User: What chemical problem does this site on the Gossypium protein PHLOEM PROTEIN 2-LIKE A9-like pose for a nanobody?

Target: MAKPIGSSTSSKNEKECAELVQVSWLEVTGVTPKLHASTYQITFQLSLEKGASGWTGAPVFLMAKVGKKGKYKWKKLEVEKLTRDPTDFPSVRDPFGVEIGNDQPDKRLYFGLYEVWSGRWKQGLKVYKATVKQIKK

Starting nanobody: QVQLQESGGGLVQAGGSLRLSCAASGSISRIFMTGWYRQAPGKEREFVAAILKEGSANYADSVKGRFTISRDNAKNTVYLQMNSLKPEDTAVYYCAVSLSRSPPLSYWGQGTQVTVSS

Folding the sequences together gives this model.
Amino acid sequence: MAKPIGSSTSSKNEKECAELVQVSWLEVTGVTPKLHASTYQITFQLSLEKGASGWTGAPVFLMAKVGKKGKYKWKKLEVEKLTRDPTDFPSVRDPFGVEIGNDQPDKRLYFGLYEVWSGRWKQGLKVYKATVKQIKK
Amino acid sequence: QVQLQESGGGLVQAGGSLRLSCAASGSISRIFMTGWYRQAPGKEREFVAAILKEGSANYADSVKGRFTISRDNAKNTVYLQMNSLKPEDTAVYYCAVSLSRSPPLSYWGQGTQVTVSS
Repeated sequence: MAKPIGSSTSSKNEKECAELVQVSWLEVTGVTPKLHASTYQITFQLSLEKGASGWTGAPVFLMAKVGKKGKYKWKKLEVEKLTRDPTDFPSVRDPFGVEIGNDQPDKRLYFGLYEVWSGRWKQGLKVYKATVKQIKK
Repeated sequence: QVQLQESGGGLVQAGGSLRLSCAASGSISRIFMTGWYRQAPGKEREFVAAILKEGSANYADSVKGRFTISRDNAKNTVYLQMNSLKPEDTAVYYCAVSLSRSPPLSYWGQGTQVTVSS
């Protein structure tokens, strides 16, 4: 279930830390308030518990669009490479950024993590927070 | 309510090429993402490639640079061009679509066999 998020600094869907116990699909979403025209980077802080299962071969996509009618930009995340240490994904060496232009009528970012195809039970992914960071230009 | 028909599988020597096709019919207006998955005997089904309606694509690391996913919107068909095939690419290849809705809904094809001989 998607939860509206009213902060440009963090997601409220998975407040301090949420563990995915057993799910058949993954959809963790957020919506920012209206933002200034600029470039924004999106990260999720994640970890995999010992004993996590179901993620091999099941791609997780970080997806975002500007405005409700926008087109998605997306990036495959390699969540199977996570350890138990909370880590921001994607890394700063391969960031995921989205640009909001001055001429866009709806300057809210709609974003999320998606794994919606495998249908198999997955468990052990912890989601700590999402961060939307304005990049100075 | 979405039917998917895969084609183009077969037997090919290592280093060879094949092109898989996935034709979609039915209630296709809500298709958000189309992808290819594969399953080798005794292994879990794994992601190969996916493409969005506007043509943006993503690939598994094991196939990057060798496989290309593309779409023909006039024919409602998605293709997987597989070049430089290796024996480890041997698998049943499945086409799947995800619809733009909440909760998500997906449909899968029946699969097409690809066999790469050494």

Expert: The binder must cover exposed aromatic and greasy side chains, including the target's W25, F61, M63, Y72, W74 and W117, while accommodating the charged residues around them. All structures and binding effects here are computed by modelling the interface, and none is measured. Numbering is sequential along each chain, with no antibody scheme.

User: What do S98N and P104K do together in CDR3?

Expert: The pair is predicted to improve binding. Binder S98 only rests against target W117, whereas N98 also hydrogen-bonds to it. K104 keeps the proline's contacts with target W25 and V116, and framework R45 gains hydrogen bonds to target W117 and R120. Neither mutation can be credited alone, and both are carried forward.

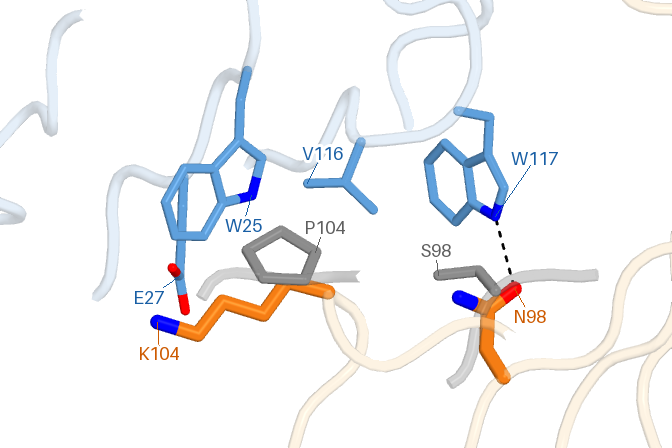
S98N and P104K by target W25, E27, V116 and W117, with old side chains gray, new ones orange and target residues blue. Here and below, any dashes link polar atoms that lie close in one sampled model; the description keeps to bonds found in a majority of the models.

User: What about K104I at that new lysine?

Expert: It is strongly disfavored by the calculation. The lysine lies against target W25 and V116, but with isoleucine the binder cannot be placed reliably. Hydrophobicity alone apparently does not suit this spot.

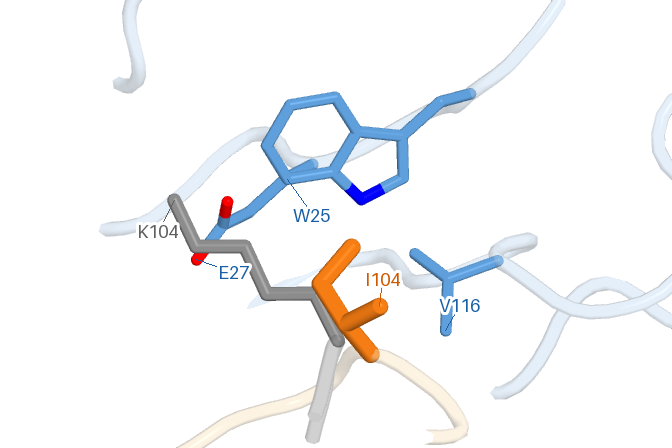
K104I laid onto the earlier pose, by target W25, E27 and V116.

User: And K104E, with N58R in CDR2?

Expert: Expect a large reduction in affinity. Binder N58 contacts target F61, W74 and K76, and the variant has no dependable pose. Arginine near target K76 and glutamate near target E27 could each meet a like charge, but the trial cannot separate them.

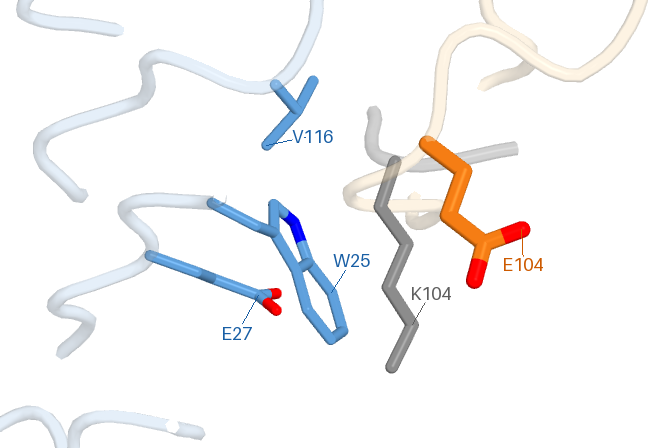
K104E laid onto the earlier pose, by target W25, E27 and V116.

User: How does R101E in CDR3 fare?

Expert: This mutation is expected to enhance affinity greatly. The arginine has no stable target contact, and the glutamate only grazes target K65 and Y72. Elsewhere, binder Y59 gains a backbone hydrogen bond to target K76, and binder D61 a salt bridge to target K81. The direct contacts explain little, though reversing a positive charge near target lysines plausibly helps. R101E joins S98N and P104K in the best design so far.

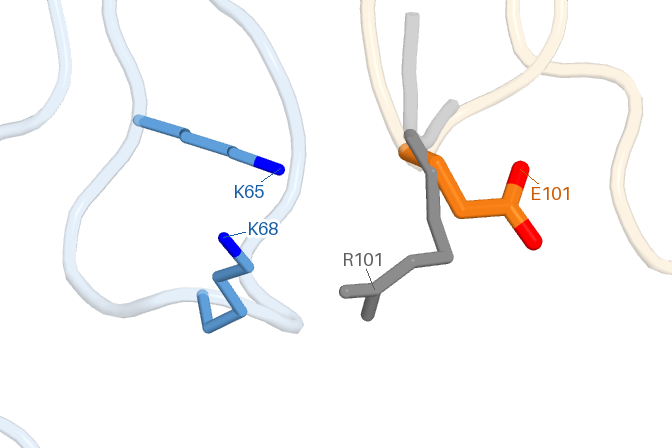
R101E with target K65 and K68.

User: What happens with F32I and M33V in CDR1?

Expert: They are predicted to impair binding severely. Binder F32 covers target M63 and Y72, while M33 reaches target M63, W74 and W117. No trustworthy pose remains, perhaps because the shorter, branched replacements cannot span this hydrophobic patch.

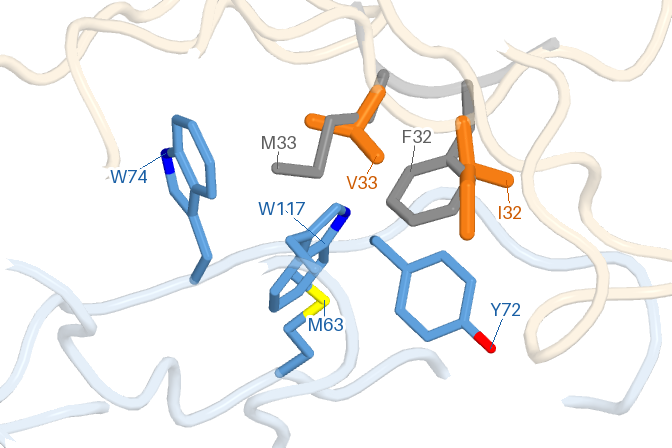
F32I and M33V laid onto the earlier pose, by target M63, Y72, W74 and W117.

User: What about Y59D in CDR2 with P103R in CDR3?

Expert: The calculation strongly disfavors them. Binder D59 keeps the backbone hydrogen bond to target K76. P103, however, nestles against target M63, Y72 and Y114, whereas arginine merely brushes target V116. Framework Y37 and R45 also lose their hydrogen bonds to target W117. The lost proline packing is a plausible cause, though Y59D may contribute.

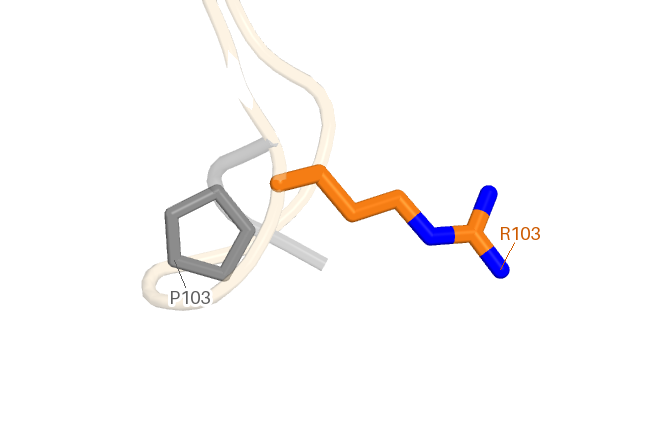
P103R with the old binder laid onto the new pose, where no target residue is close enough to be drawn.

User: And I51M with Y59Q, both in CDR2?

Expert: Affinity is expected to fall sharply. Binder position 51 skims target W74 either way, and Q59 retains the backbone bond to target K76. Those contacts do not explain the outcome. The losses lie elsewhere, including hydrogen bonds from binder Y37 to target W117 and from binder S100 to target K65.

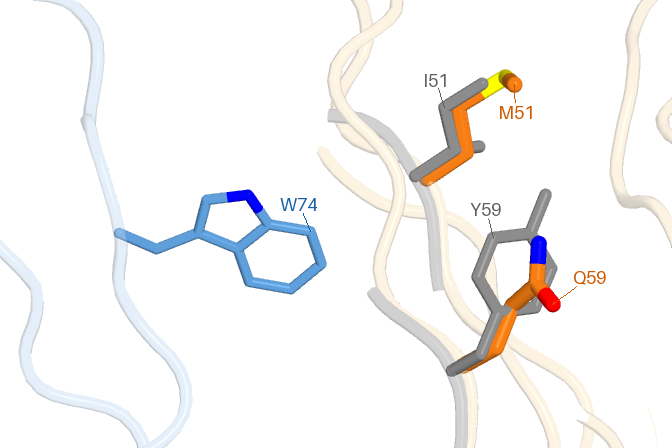
I51M and Y59Q with target W74.

User: What does S56N do in the same loop?

Expert: It is predicted to impair binding greatly. Binder S56 hydrogen-bonds to target W74, and with asparagine the binder's placement becomes uncertain. An amide can hydrogen-bond too, so the serine's small size or geometry probably matters.

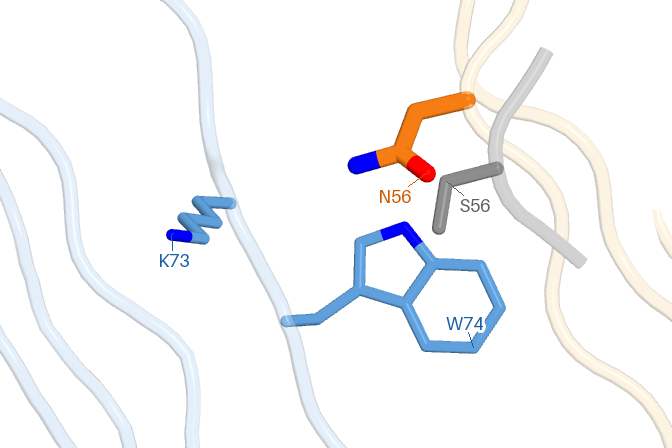
S56N with target K73 and W74.

User: How about F32W in CDR1 with S102G in CDR3?

Expert: This pair is heavily disfavored by the calculation. Binder W32 meets target M63 and Y72 just as phenylalanine does, while G102 loses the serine's faint contact with target E27. Binder M33 leaves target M63, and binder Y37 loses its bond to target W117. A bulkier ring or a more flexible loop could be responsible.

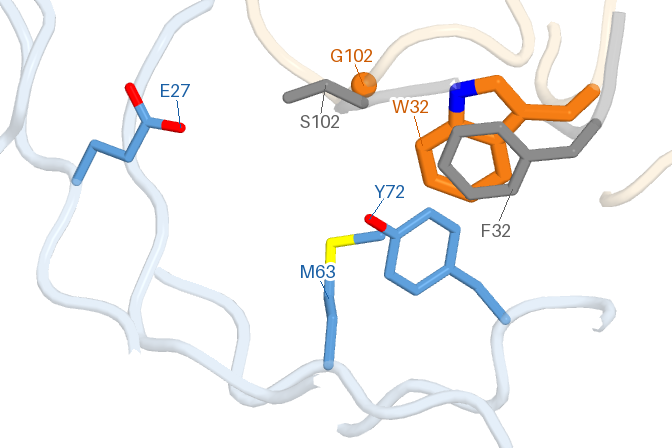
F32W and S102G with target E27, M63 and Y72.

User: What if the asparagine in CDR3 changes, as in N98V?

Expert: A large drop in affinity is expected. Binder N98 both lies against target W117 and hydrogen-bonds to it, while valine hardly reaches it. The pose moves, and binder Y37 loses its bond to the same tryptophan. Valine's side chain cannot hydrogen-bond, which suggests that this position needs a polar group.

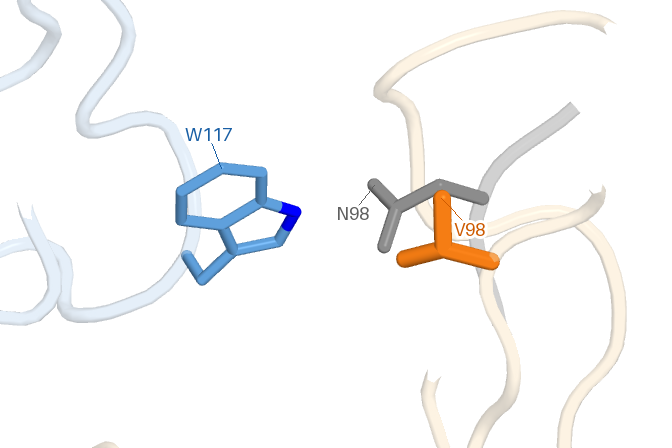
N98V with target W117.

User: And A50G in CDR2 with S100A in CDR3?

Expert: Together they are predicted to impair binding markedly. Glycine removes the binder methyl group that touches target W74. The backbone hydrogen bond from binder S100 to target K65 disappears, leaving A100 in light contact with target Y72. The pose also shifts, and either mutation could be the cause.

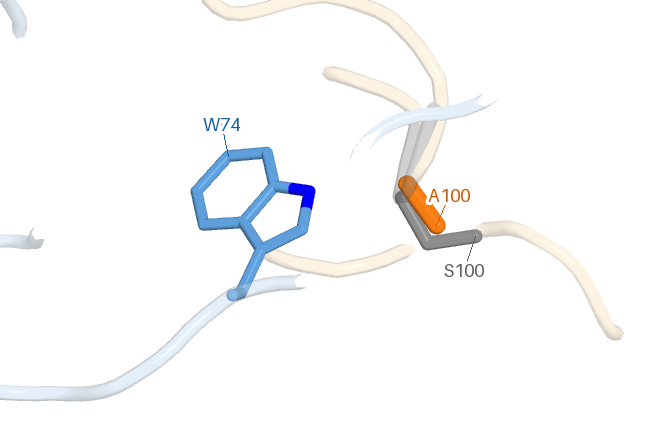
S100A with the old binder laid onto the new pose, by target W74.

User: What about R30S in CDR1 with K104P, which restores the starting proline?

Expert: The calculation disfavors this by a wide margin, and yields no reliable pose. Binder R30 has no lasting target contact, but in the best design so far K104 lies against target W25 and forms a salt bridge with target E27. Losing that bridge is a reasonable explanation. Still, the starting design accommodates proline here, and R30S is not tested alone.

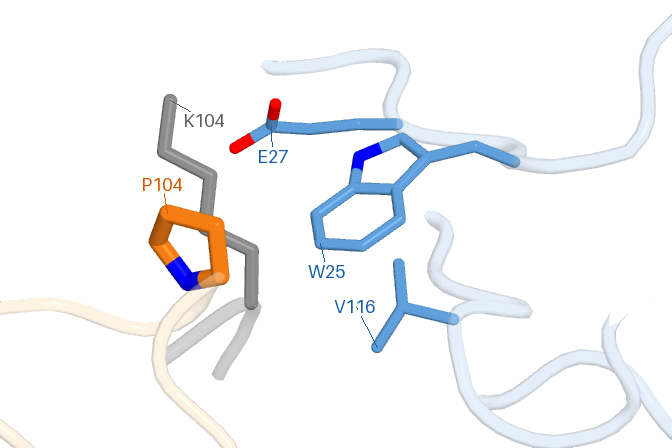
K104P laid onto the earlier pose, by target W25, E27 and V116.

User: What does L52G do in CDR2?

Expert: It is expected to reduce affinity. Binder L52 sits against target W74, which glycine scarcely contacts. Binder S56 loses its hydrogen bond to that tryptophan, and binder Y59 its bond to target K76. New CDR1 contacts, including binder F32 with target W74, apparently do not compensate.

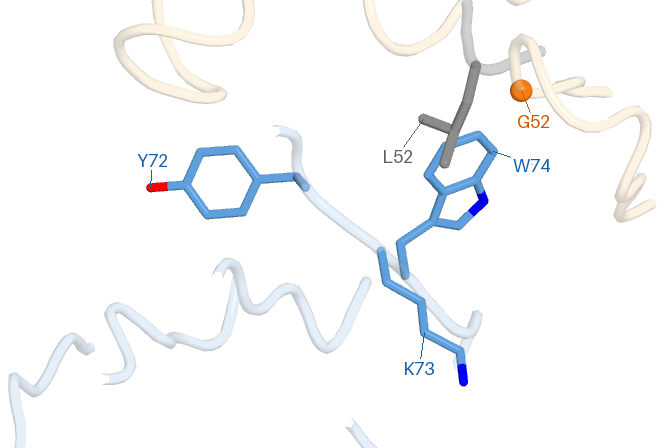
L52G with target Y72, K73 and W74.

User: And S56K in CDR2 with N98L in CDR3?

Expert: Binding is predicted to be severely impaired, with no credible pose. The mutations replace the binder's hydrogen-bonding partners for target W74 and W117, respectively. Their shares are unknown, but the outcome agrees with S56N and N98V in suggesting that both positions suit compact polar residues.

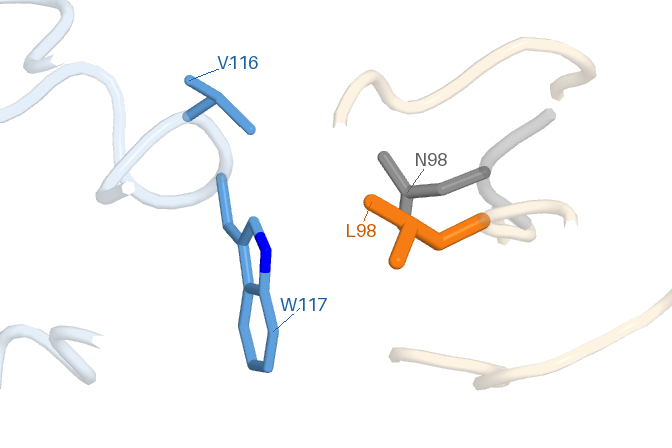
N98L with target V116 and W117.

User: How does L52M fare?

Expert: It is strongly disfavored by the calculation. Methionine keeps the contact with target W74 and adds target K73. Yet binder N58 leaves target F61, and binder Y37 and Y59 lose their hydrogen bonds to the target. Taken with L52G, this suggests that leucine's particular shape helps seat CDR2.

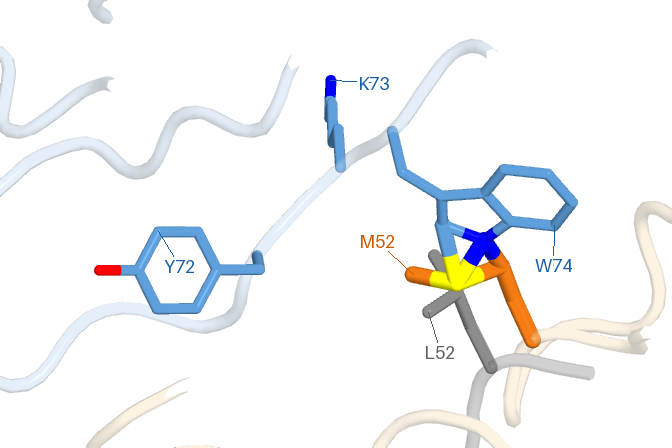
L52M with target Y72, K73 and W74.

User: What about P103V in CDR3?

Expert: It is expected to reduce affinity substantially. Valine keeps the proline's contacts with target Y72 and Y114 but trades target M63 for W117, and binder Y37 loses its bond to that tryptophan. Since the variant containing P103R also loses the M63 contact, proline's rigid ring may hold the loop in place.

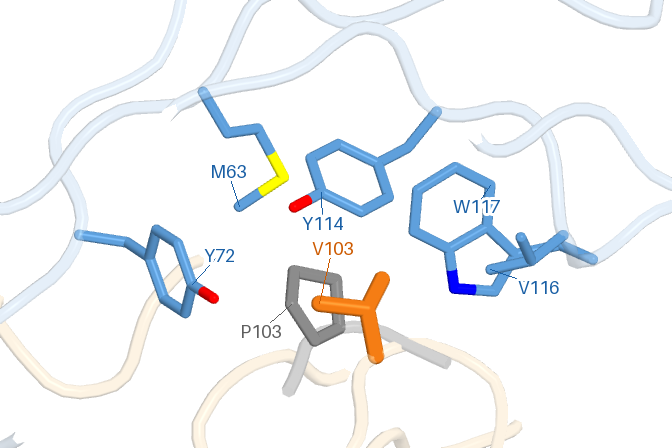
P103V with target M63, Y72, Y114, V116 and W117.

User: Which design is best overall?

Expert: The one carrying S98N, R101E and P104K. It is predicted to bind far better than the start, and its interface is modelled with confidence.

Final nanobody: QVQLQESGGGLVQAGGSLRLSCAASGSISRIFMTGWYRQAPGKEREFVAAILKEGSANYADSVKGRFTISRDNAKNTVYLQMNSLKPEDTAVYYCAVNLSESPKLSYWGQGTQVTVSS

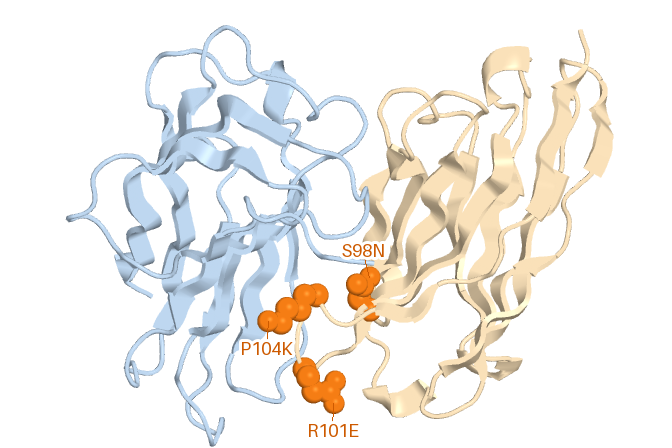
The whole final complex, with the target pale blue, the binder pale orange and side chains that differ from the start as orange spheres.

User: So what does this target want from a binder?

Expert: The predictions favor close-fitting hydrophobic side chains with well-placed polar partners for the tryptophans. Target W117 takes hydrogen bonds from binder N98, Y37 and R45, with W108 alongside. Target W74 is best served by leucine at binder position 52 and a small hydroxyl at 56, with A50 and N58 beside them. Binder F32, M33 and the rigid P103 cover the patch around target M63 and Y72, while framework F47 lies over target P59 and F61.

Around this core, the predictions favor complementary charges: lysine at binder position 104 by target E27, and glutamate at 101 near target K65. They argue against aliphatic residues at binder position 98, larger side chains at 56, isoleucine at 104, and swaps at 52 or 103, even ones that stay hydrophobic. Changes at binder positions 32, 33, 50, 58, 59 and 100 are disfavored too, though these are tested only in pairs.